Side-chain replacements in a helical minibinder

The starting design is a 63-residue minibinder that lays two helices, joined by a loop, against a largely helical patch of its target, an aminoglycoside phosphotransferase domain-containing protein from Dysgonomonas.

Target sequence: MRTETVKDIIELFDSADIMMAYHDMLCGDLIAEGCSRVVYECDYDKSCVVKIHKNVDRLPSDNILEWELWEMVKGMNNDVPKWFAPCVRISENGRILIQKKTTPLTDKQWNNLKEIPTYLSDVKKTNFGMYKGHICMHDYAFTLYRLGISNKMRKISKENRIRS

Starting design: SAARRERNRRRRRWYRLFRAIRRLLVRALNSPDITPEERAEAEEFAETLDRFLRIFRRALAAA

This is the structural model for those sequences.
Amino acid sequence: MRTETVKDIIELFDSADIMMAYHDMLCGDLIAEGCSRVVYECDYDKSCVVKIHKNVDRLPSDNILEWELWEMVKGMNNDVPKWFAPCVRISENGRILIQKKTTPLTDKQWNNLKEIPTYLSDVKKTNFGMYKGHICMHDYAFTLYRLGISNKMRKISKENRIRS
Amino acid sequence: SAARRERNRRRRRWYRLFRAIRRLLVRALNSPDITPEERAEAEEFAETLDRFLRIFRRALAAA
């Protein structure tokens, strides 16, 4: 009787479409679809969302940049980390990012946000959400923090606000 | 809903596949012919596979 070797068994696992298995395991209902990523409810953990890059042939730069920024700021003993929705886990290839779920801002919450740190970029209502009682950015792949921008605050421009 | 049932069906297929791989691994670990090197490799992989299976089990329970 021939039995599979340990190497054969590991190769069987490696030949499965592991990324599709992760996708099927993690992704619940669709929340949003953007240019580079789709965002789903996380069926594994309802306090999170799952962000998945759409194009398998391109570097998942948005996920990687969000992960790296979060890892850079998460341990700081100041207000900087509060401006970002925490990242929980990223896949080895970067294509799957698990991030803490935020609640969409109401118009009152958005209008009450008068100033933001100068290092936040791509400023629009849909990139912010409510997390544990404070407004934070959940889509921050393009933030300027890596450039050493100070803790100065800035007003949100009229271009970034929809006529109200 | 139909979409939720289809997701759970796909999840159960994946879970069955990885459990089958787990059973093959247990068979190899119990083989009298296993080398020390193969045993070490199999035990390391079993830890990885068991973590993976726990995540699937949680996802299926949450659905």

At one end of the interface, binder Arg7, Arg10 and Arg11 form salt bridges in an acidic region made of target Asp24, Asp29 and Asp43. In the middle, binder Trp14, Phe18, Phe45, Phe52 and Phe56 cover the surface around target Phe13, Ala21 and Met25. Near the binder's loop, the helices meet target Val6, Ile9 and Ile10. All structures here are computed, so every effect on binding is a prediction rather than a measurement. Each variant is compared with its parent, the best design so far.

The A28I and E41A variant is predicted to lose much of the parent's affinity, and it has no reliable bound structure. Binder Ala28 only grazes target Val6 and Ile9, while binder Glu41 rests on target Val6 and Ile10. Isoleucine may crowd the first site, or alanine may leave the second uncovered.

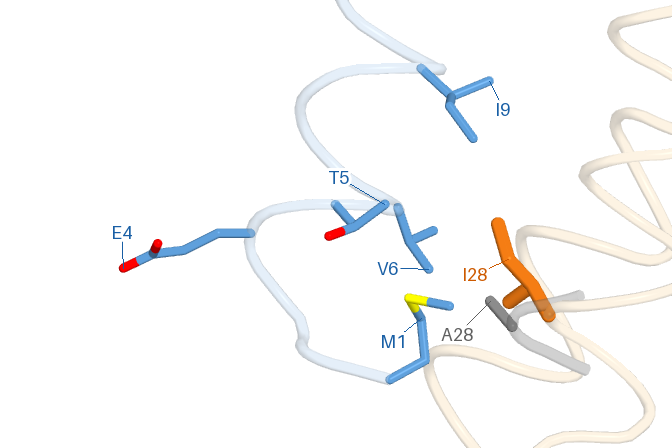
A28I is shown with the old side chain gray, the new one orange, and target Met1, Glu4, Thr5, Val6 and Ile9 blue. In every panel, a dashed line is a polar contact in that particular model; the text goes by what most predictions agree on, which may be fewer bonds.

Should L25V be made, recognition of the target is expected to deteriorate sharply. Leu25, in the binder's first helix, lies against target Ile9, and with valine the binder cannot be placed with confidence. Valine is shorter and less suited to helices, so lost reach or a less stable helix could be responsible.

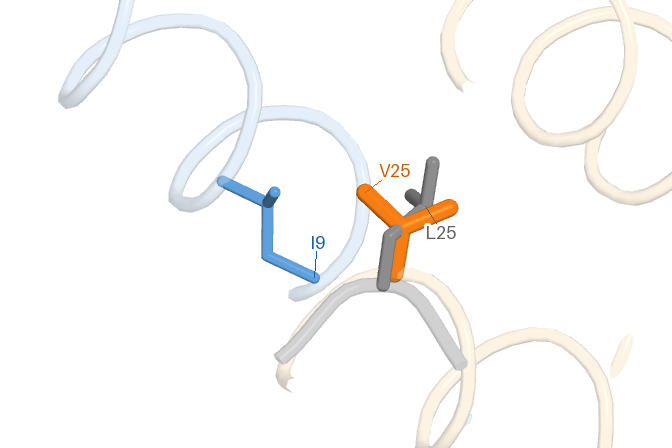
L25V is shown beside target Ile9.

E41L, F45L and R58F together seem to diminish predicted affinity greatly, leaving the binding mode uncertain. Along the parent's second helix, Glu41 touches target Val6 and Ile10, Phe45 meets target Ile10 and Phe13, and Arg58 hydrogen-bonds to target Tyr44. Phenylalanine cannot supply that bond, but the three effects are not separated here.

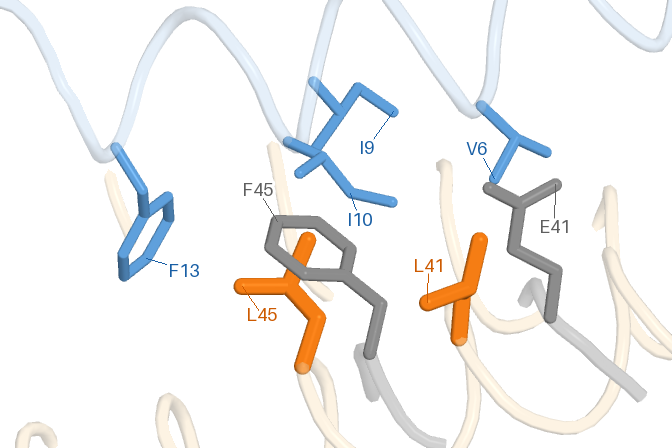
F45L and E41L are shown with target Val6, Ile9, Ile10 and Phe13.

The L17F variant is predicted to gain affinity. Leu17, in the binder's first helix, hardly reaches target Ala16, whereas phenylalanine settles against it, and binder Trp14 now touches the same alanine. The broad ring probably covers surface that the small target side chain leaves open. This variant becomes the parent.

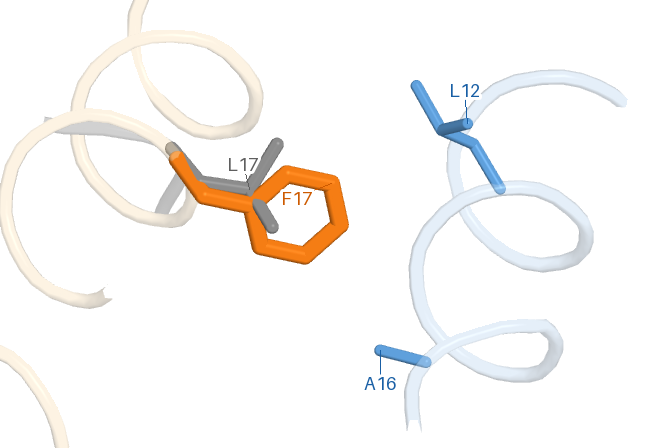
L17F is shown with target Leu12 and Ala16.

With W14V, F18I and I21W, modeled recognition deteriorates severely, and no convincing complex emerges. Binder Trp14 spreads over target Ala16, Asp17, Met20 and Ala21 and hydrogen-bonds to target Asp24, while binder Phe18 covers target Phe13, Ile18 and Ala21. Shrinking both rings may hollow out the interface, and tryptophan may be too large where binder Ile21 meets target Leu12.

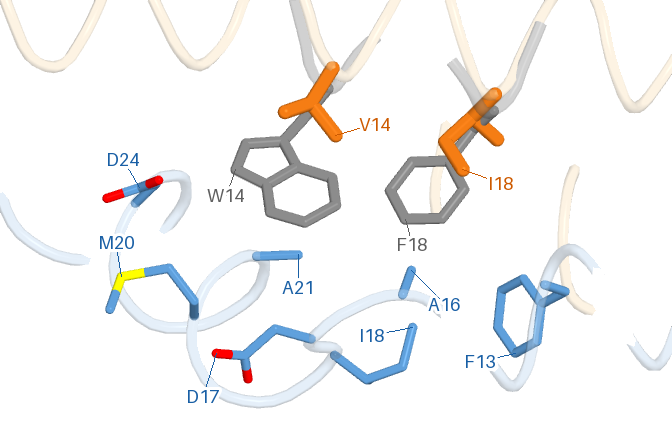
W14V and F18I are laid onto the parent's pose with target Phe13, Ala16, Asp17, Ile18, Met20, Ala21 and Asp24.

I21L with L24R appears to enhance predicted affinity. Binder Ile21 touches target Leu12, but leucine also reaches target Ile9 and Phe13. At binder position 24, arginine keeps the contact with target Ile9 and turns simple packing against target Glu4 into a salt bridge. Its hydrocarbon stem and charged tip plausibly suit this border between nonpolar and acidic surface. Either replacement could account for the gain, and both are carried forward.

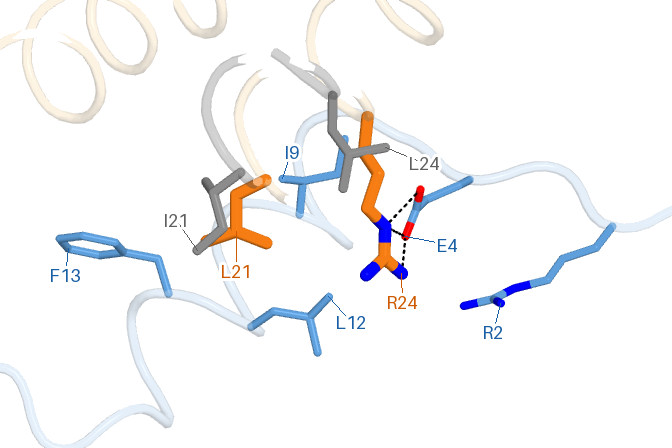
L24R and I21L are shown with target Arg2, Glu4, Ile9, Leu12 and Phe13.

The R11I, F18W and F45Y variant is computed to lose a great deal of affinity. Binder Arg11 hydrogen-bonds to the backbone of target Asp24, Met25 and Cys27 and pairs with target Asp43; isoleucine merely leans on Met25. Binder Arg7 also loses its salt bridge to target Asp29. These polar losses may outweigh the new contact of binder Trp18 with target Ala16 and the hydrogen bond from binder Tyr45 to target Asp14.

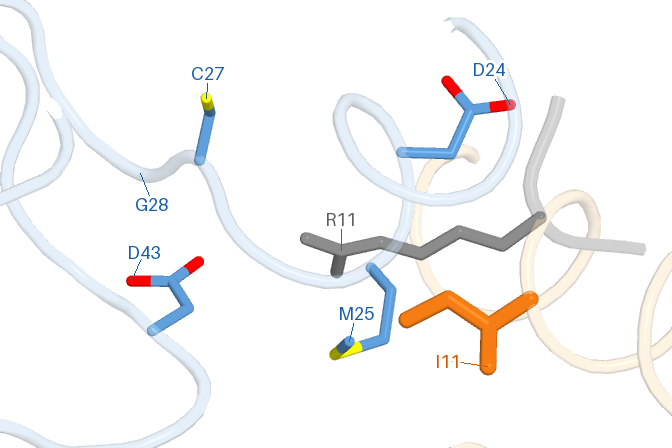
R11I is shown with target Asp24, Met25, Cys27, Gly28 and Asp43.

Should R7Y and F56M be made, recognition is predicted to fall steeply, with no dependable placement of the binder. Tyrosine lacks the charge that pairs binder Arg7 with target Asp29, and methionine puts a flexible chain where binder Phe56 meets target Ala21 and Met25. The lost charge is a plausible cause, though it is not tested alone.

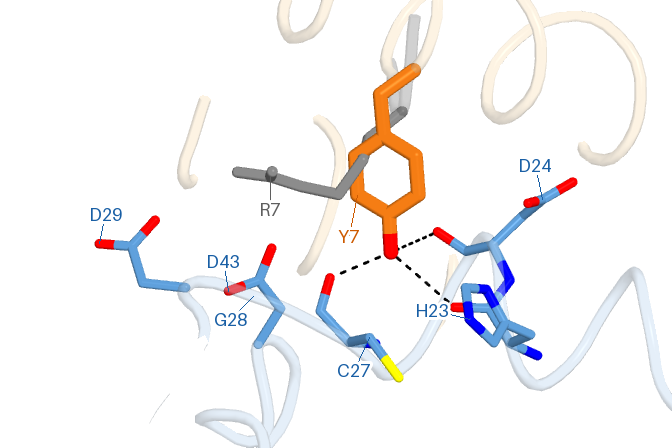
R7Y is shown with target His23, Asp24, Cys27, Gly28, Asp29 and Asp43.

L25W, I34Y and R58Q seem to diminish modeled affinity greatly. Binder Trp25 keeps target Val6 but gives up target Ile9. Tyr34, in the binder's loop, adds a hydrogen bond to the backbone of target Val6, and binder Gln58 still bonds to target Tyr44. Binder Ala28 and Leu29 also gain packing, so the contacts do not readily explain the loss.

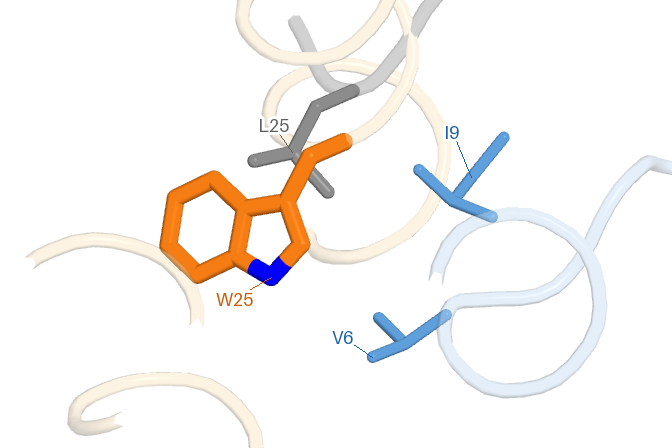
L25W is shown with target Val6 and Ile9.

The R10M, R24K and L25F variant is expected to bind far more weakly, and its position on the target is unresolved. Methionine cannot reproduce the salt bridge from binder Arg10 to target Asp24. Lysine retains a charge for target Glu4 but has less reach, and phenylalanine may fit target Val6 and Ile9 less well than binder Leu25 does.

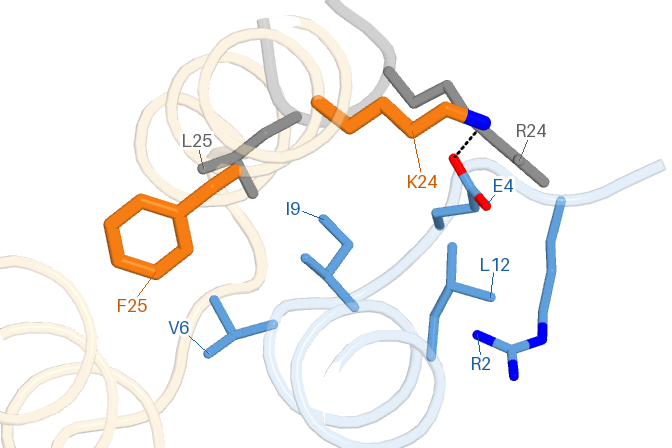
R24K and L25F are shown with target Arg2, Glu4, Val6, Ile9 and Leu12.

If F45L is made alone, predicted recognition deteriorates. Binder Phe45 spans target Ile9, Ile10 and Phe13, and leucine no longer reaches Ile9. Farther away, binder Arg11 loses its hydrogen bond to target Met25, and binder Leu25 leaves target Val6. The ring may therefore help seat the whole binder.

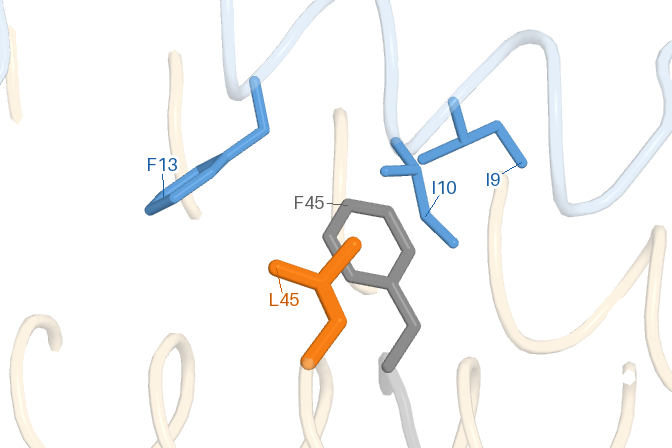
F45L is shown with target Ile9, Ile10 and Phe13.

R11S, I34F and A42V appear to cut computed affinity sharply, and they yield no trustworthy complex. Serine is probably too short to replace binder Arg11 along the target backbone, and it offers target Asp43 no charge. The added bulk at binder positions 34 and 42 could also crowd target Val6.

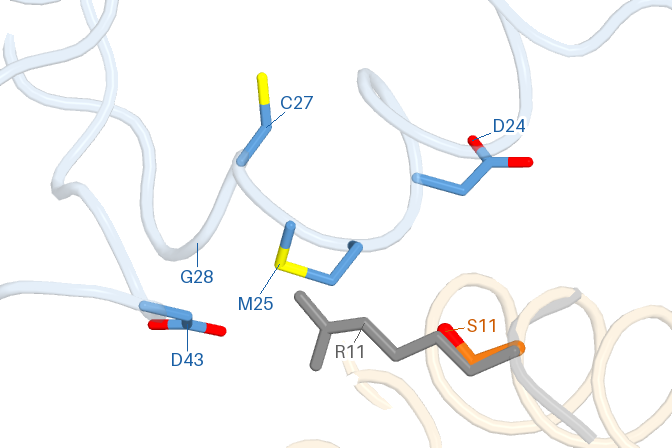
R11S is laid onto the parent's pose with target Asp24, Met25, Cys27, Gly28 and Asp43.

The R4I variant is predicted to suffer a large loss of affinity. Arg4, near the start of the binder's first helix, only brushes target Asp29, and isoleucine makes no consistent contact. So small a difference does not explain the result, although longer-range attraction to the acidic region or helix stability might matter.

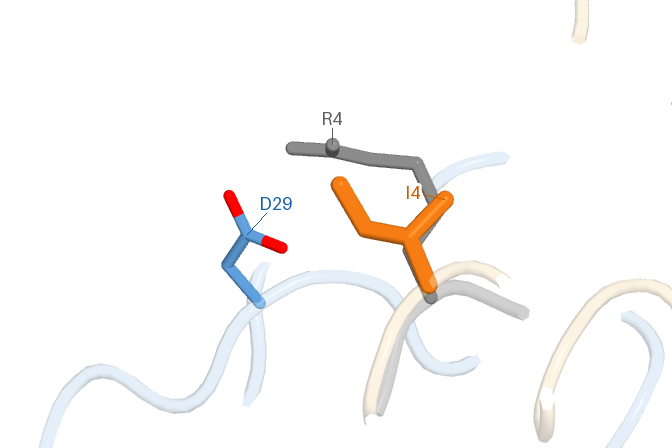
R4I is shown beside target Asp29.

Should E38D and A59D be made, recognition is expected to deteriorate. At opposite ends of the binder's second helix, position 38 stays in marginal contact with target Val6, and Asp59 skims target Met25 and Tyr44. The contacts change little, but a negative charge near target Asp43 may be unfavorable.

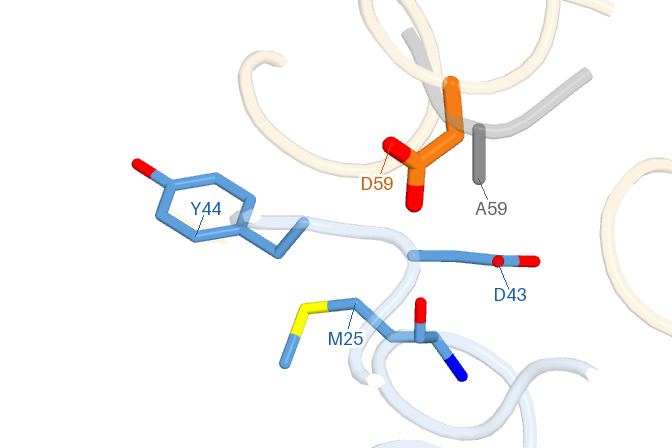
A59D is shown with target Met25, Asp43 and Tyr44.

L21V seems to diminish predicted affinity. Binder Leu21 touches target Ile9, Leu12 and Phe13, whereas valine retains only Leu12, much as isoleucine does in the preceding parent. Both branch next to the backbone, which suggests that leucine's more distant branch fills this site better.

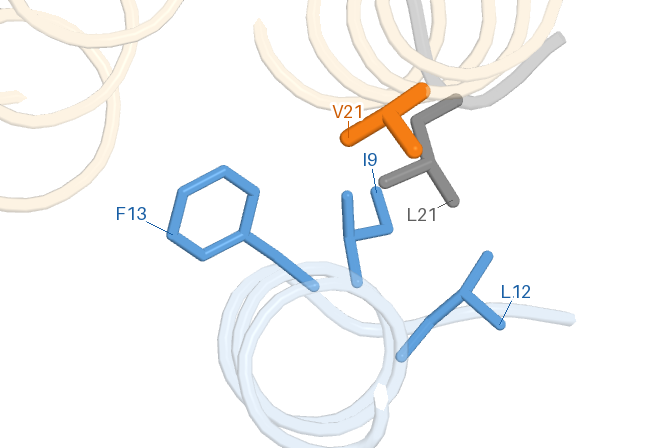
L21V is shown with target Ile9, Leu12 and Phe13.

The R10K and F56D variant loses much of its modeled affinity. Binder Lys10 still touches target Asp24 but forms no salt bridge, so keeping a charge does not guarantee keeping its interaction. Binder Asp56 loses target Ala21 and sets a carboxylate against nonpolar target Met25, where shedding water is likely to be costly.

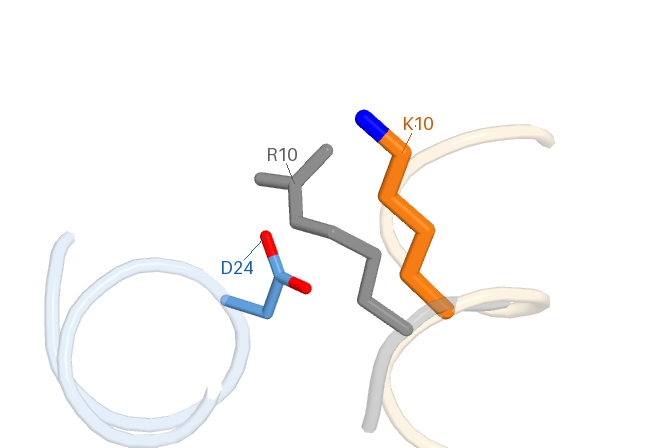
R10K is shown beside target Asp24.

If F52L, F56L and A59V are made, recognition is predicted to improve. In the binder's second helix, Leu52 keeps target Phe13 and Tyr22 and trades target Ile18 for Met25, while Leu56 keeps target Met25 and releases Ala21. Binder Val59 rests on target Asp43 and Tyr44, where alanine scarcely reaches target Met25. Smaller side chains followed by a larger one may let this end of the helix sit more snugly. All three replacements pass into the parent, their separate contributions unknown.

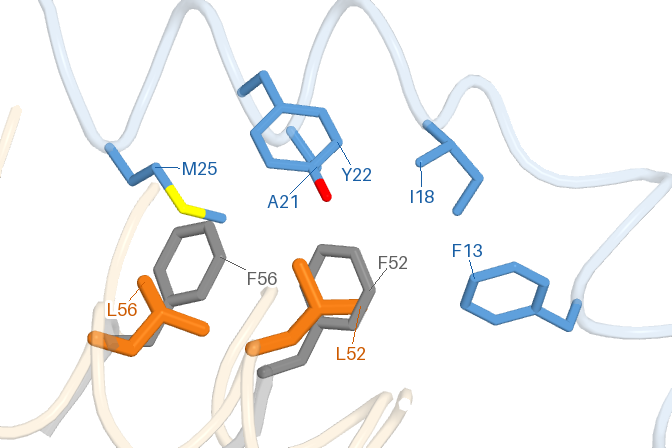
F52L and F56L are shown with target Phe13, Ile18, Ala21, Tyr22 and Met25.

R24W with V59H appears to reduce computed affinity severely, leaving the bound arrangement in doubt. Tryptophan cannot replace the salt bridge between binder Arg24 and target Glu4, and histidine may be too large or polar where binder Val59 meets target Asp43 and Tyr44.

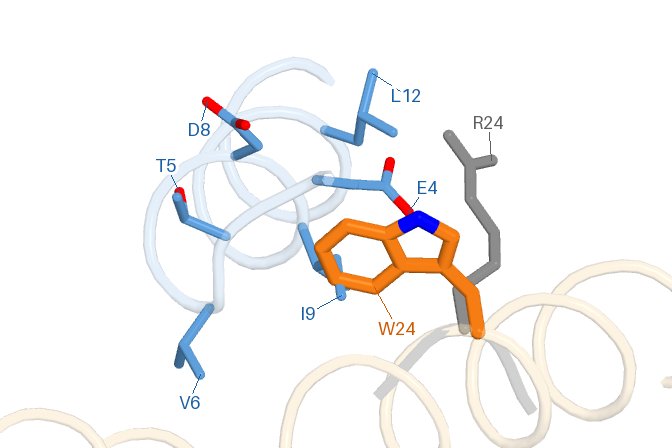
R24W is laid onto the parent's pose with target Glu4, Thr5, Val6, Asp8, Ile9 and Leu12.

The E41L variant is predicted to keep about the parent's affinity. Glutamate and leucine at binder position 41 both lie against target Val6 and Ile10, suggesting that the carbon portion of the side chain matters more than the charge. The parent is retained.

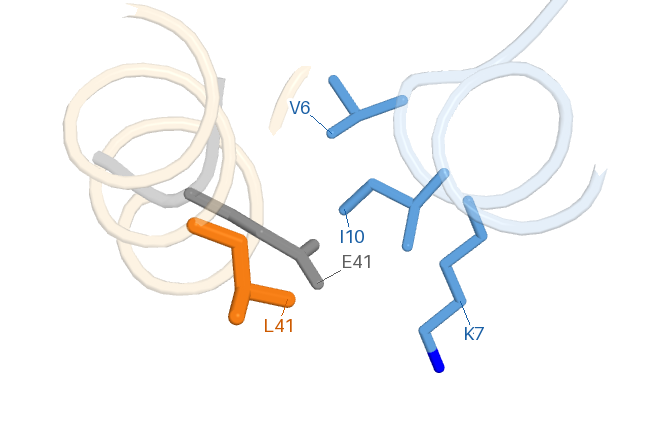
E41L is shown with target Val6, Lys7 and Ile10.

The best design overall carries L17F, I21L, L24R, F52L, F56L and A59V. Its interface is modeled with confidence, and it is predicted to bind far better than the starting design.

Final design: SAARRERNRRRRRWYRFFRALRRRLVRALNSPDITPEERAEAEEFAETLDRLLRILRRVLAAA

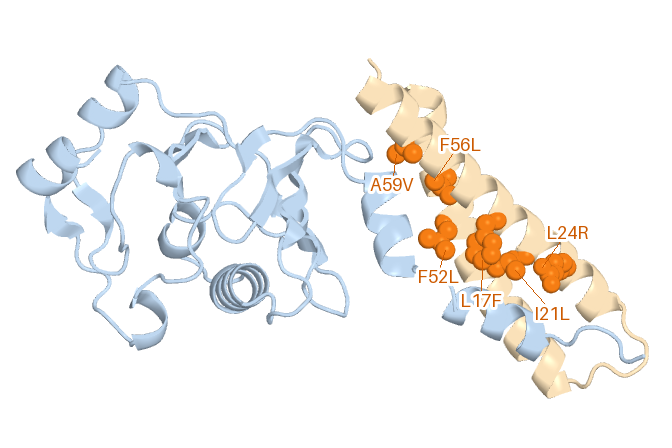
The whole final complex is shown with the target pale blue, the binder pale orange, and side chains that differ from the start as orange spheres.

Against this target's acidic region, the predictions favor arginines at binder positions 4, 7, 10 and 11, although only Arg4 is tested alone. In the middle they favor aromatic rings, with binder Phe17 on target Ala16 and binder Phe45 across target Ile9, Ile10 and Phe13. Combined replacements suggest keeping binder Trp14 and Phe18 as well.

Around target Ile9, the predictions favor leucine at binder positions 21 and 25, with binder Arg24 reaching target Glu4, while binder position 41 accepts glutamate or leucine. Around target Met25 and Tyr44, they favor binder Leu52, Leu56 and Val59 as a set. They argue against valine at binder positions 21 and 25 and, less directly, against large rings at 24 and 25, aspartate at 56 and 59, and replacements that give up the salt bridges at either end of the interface.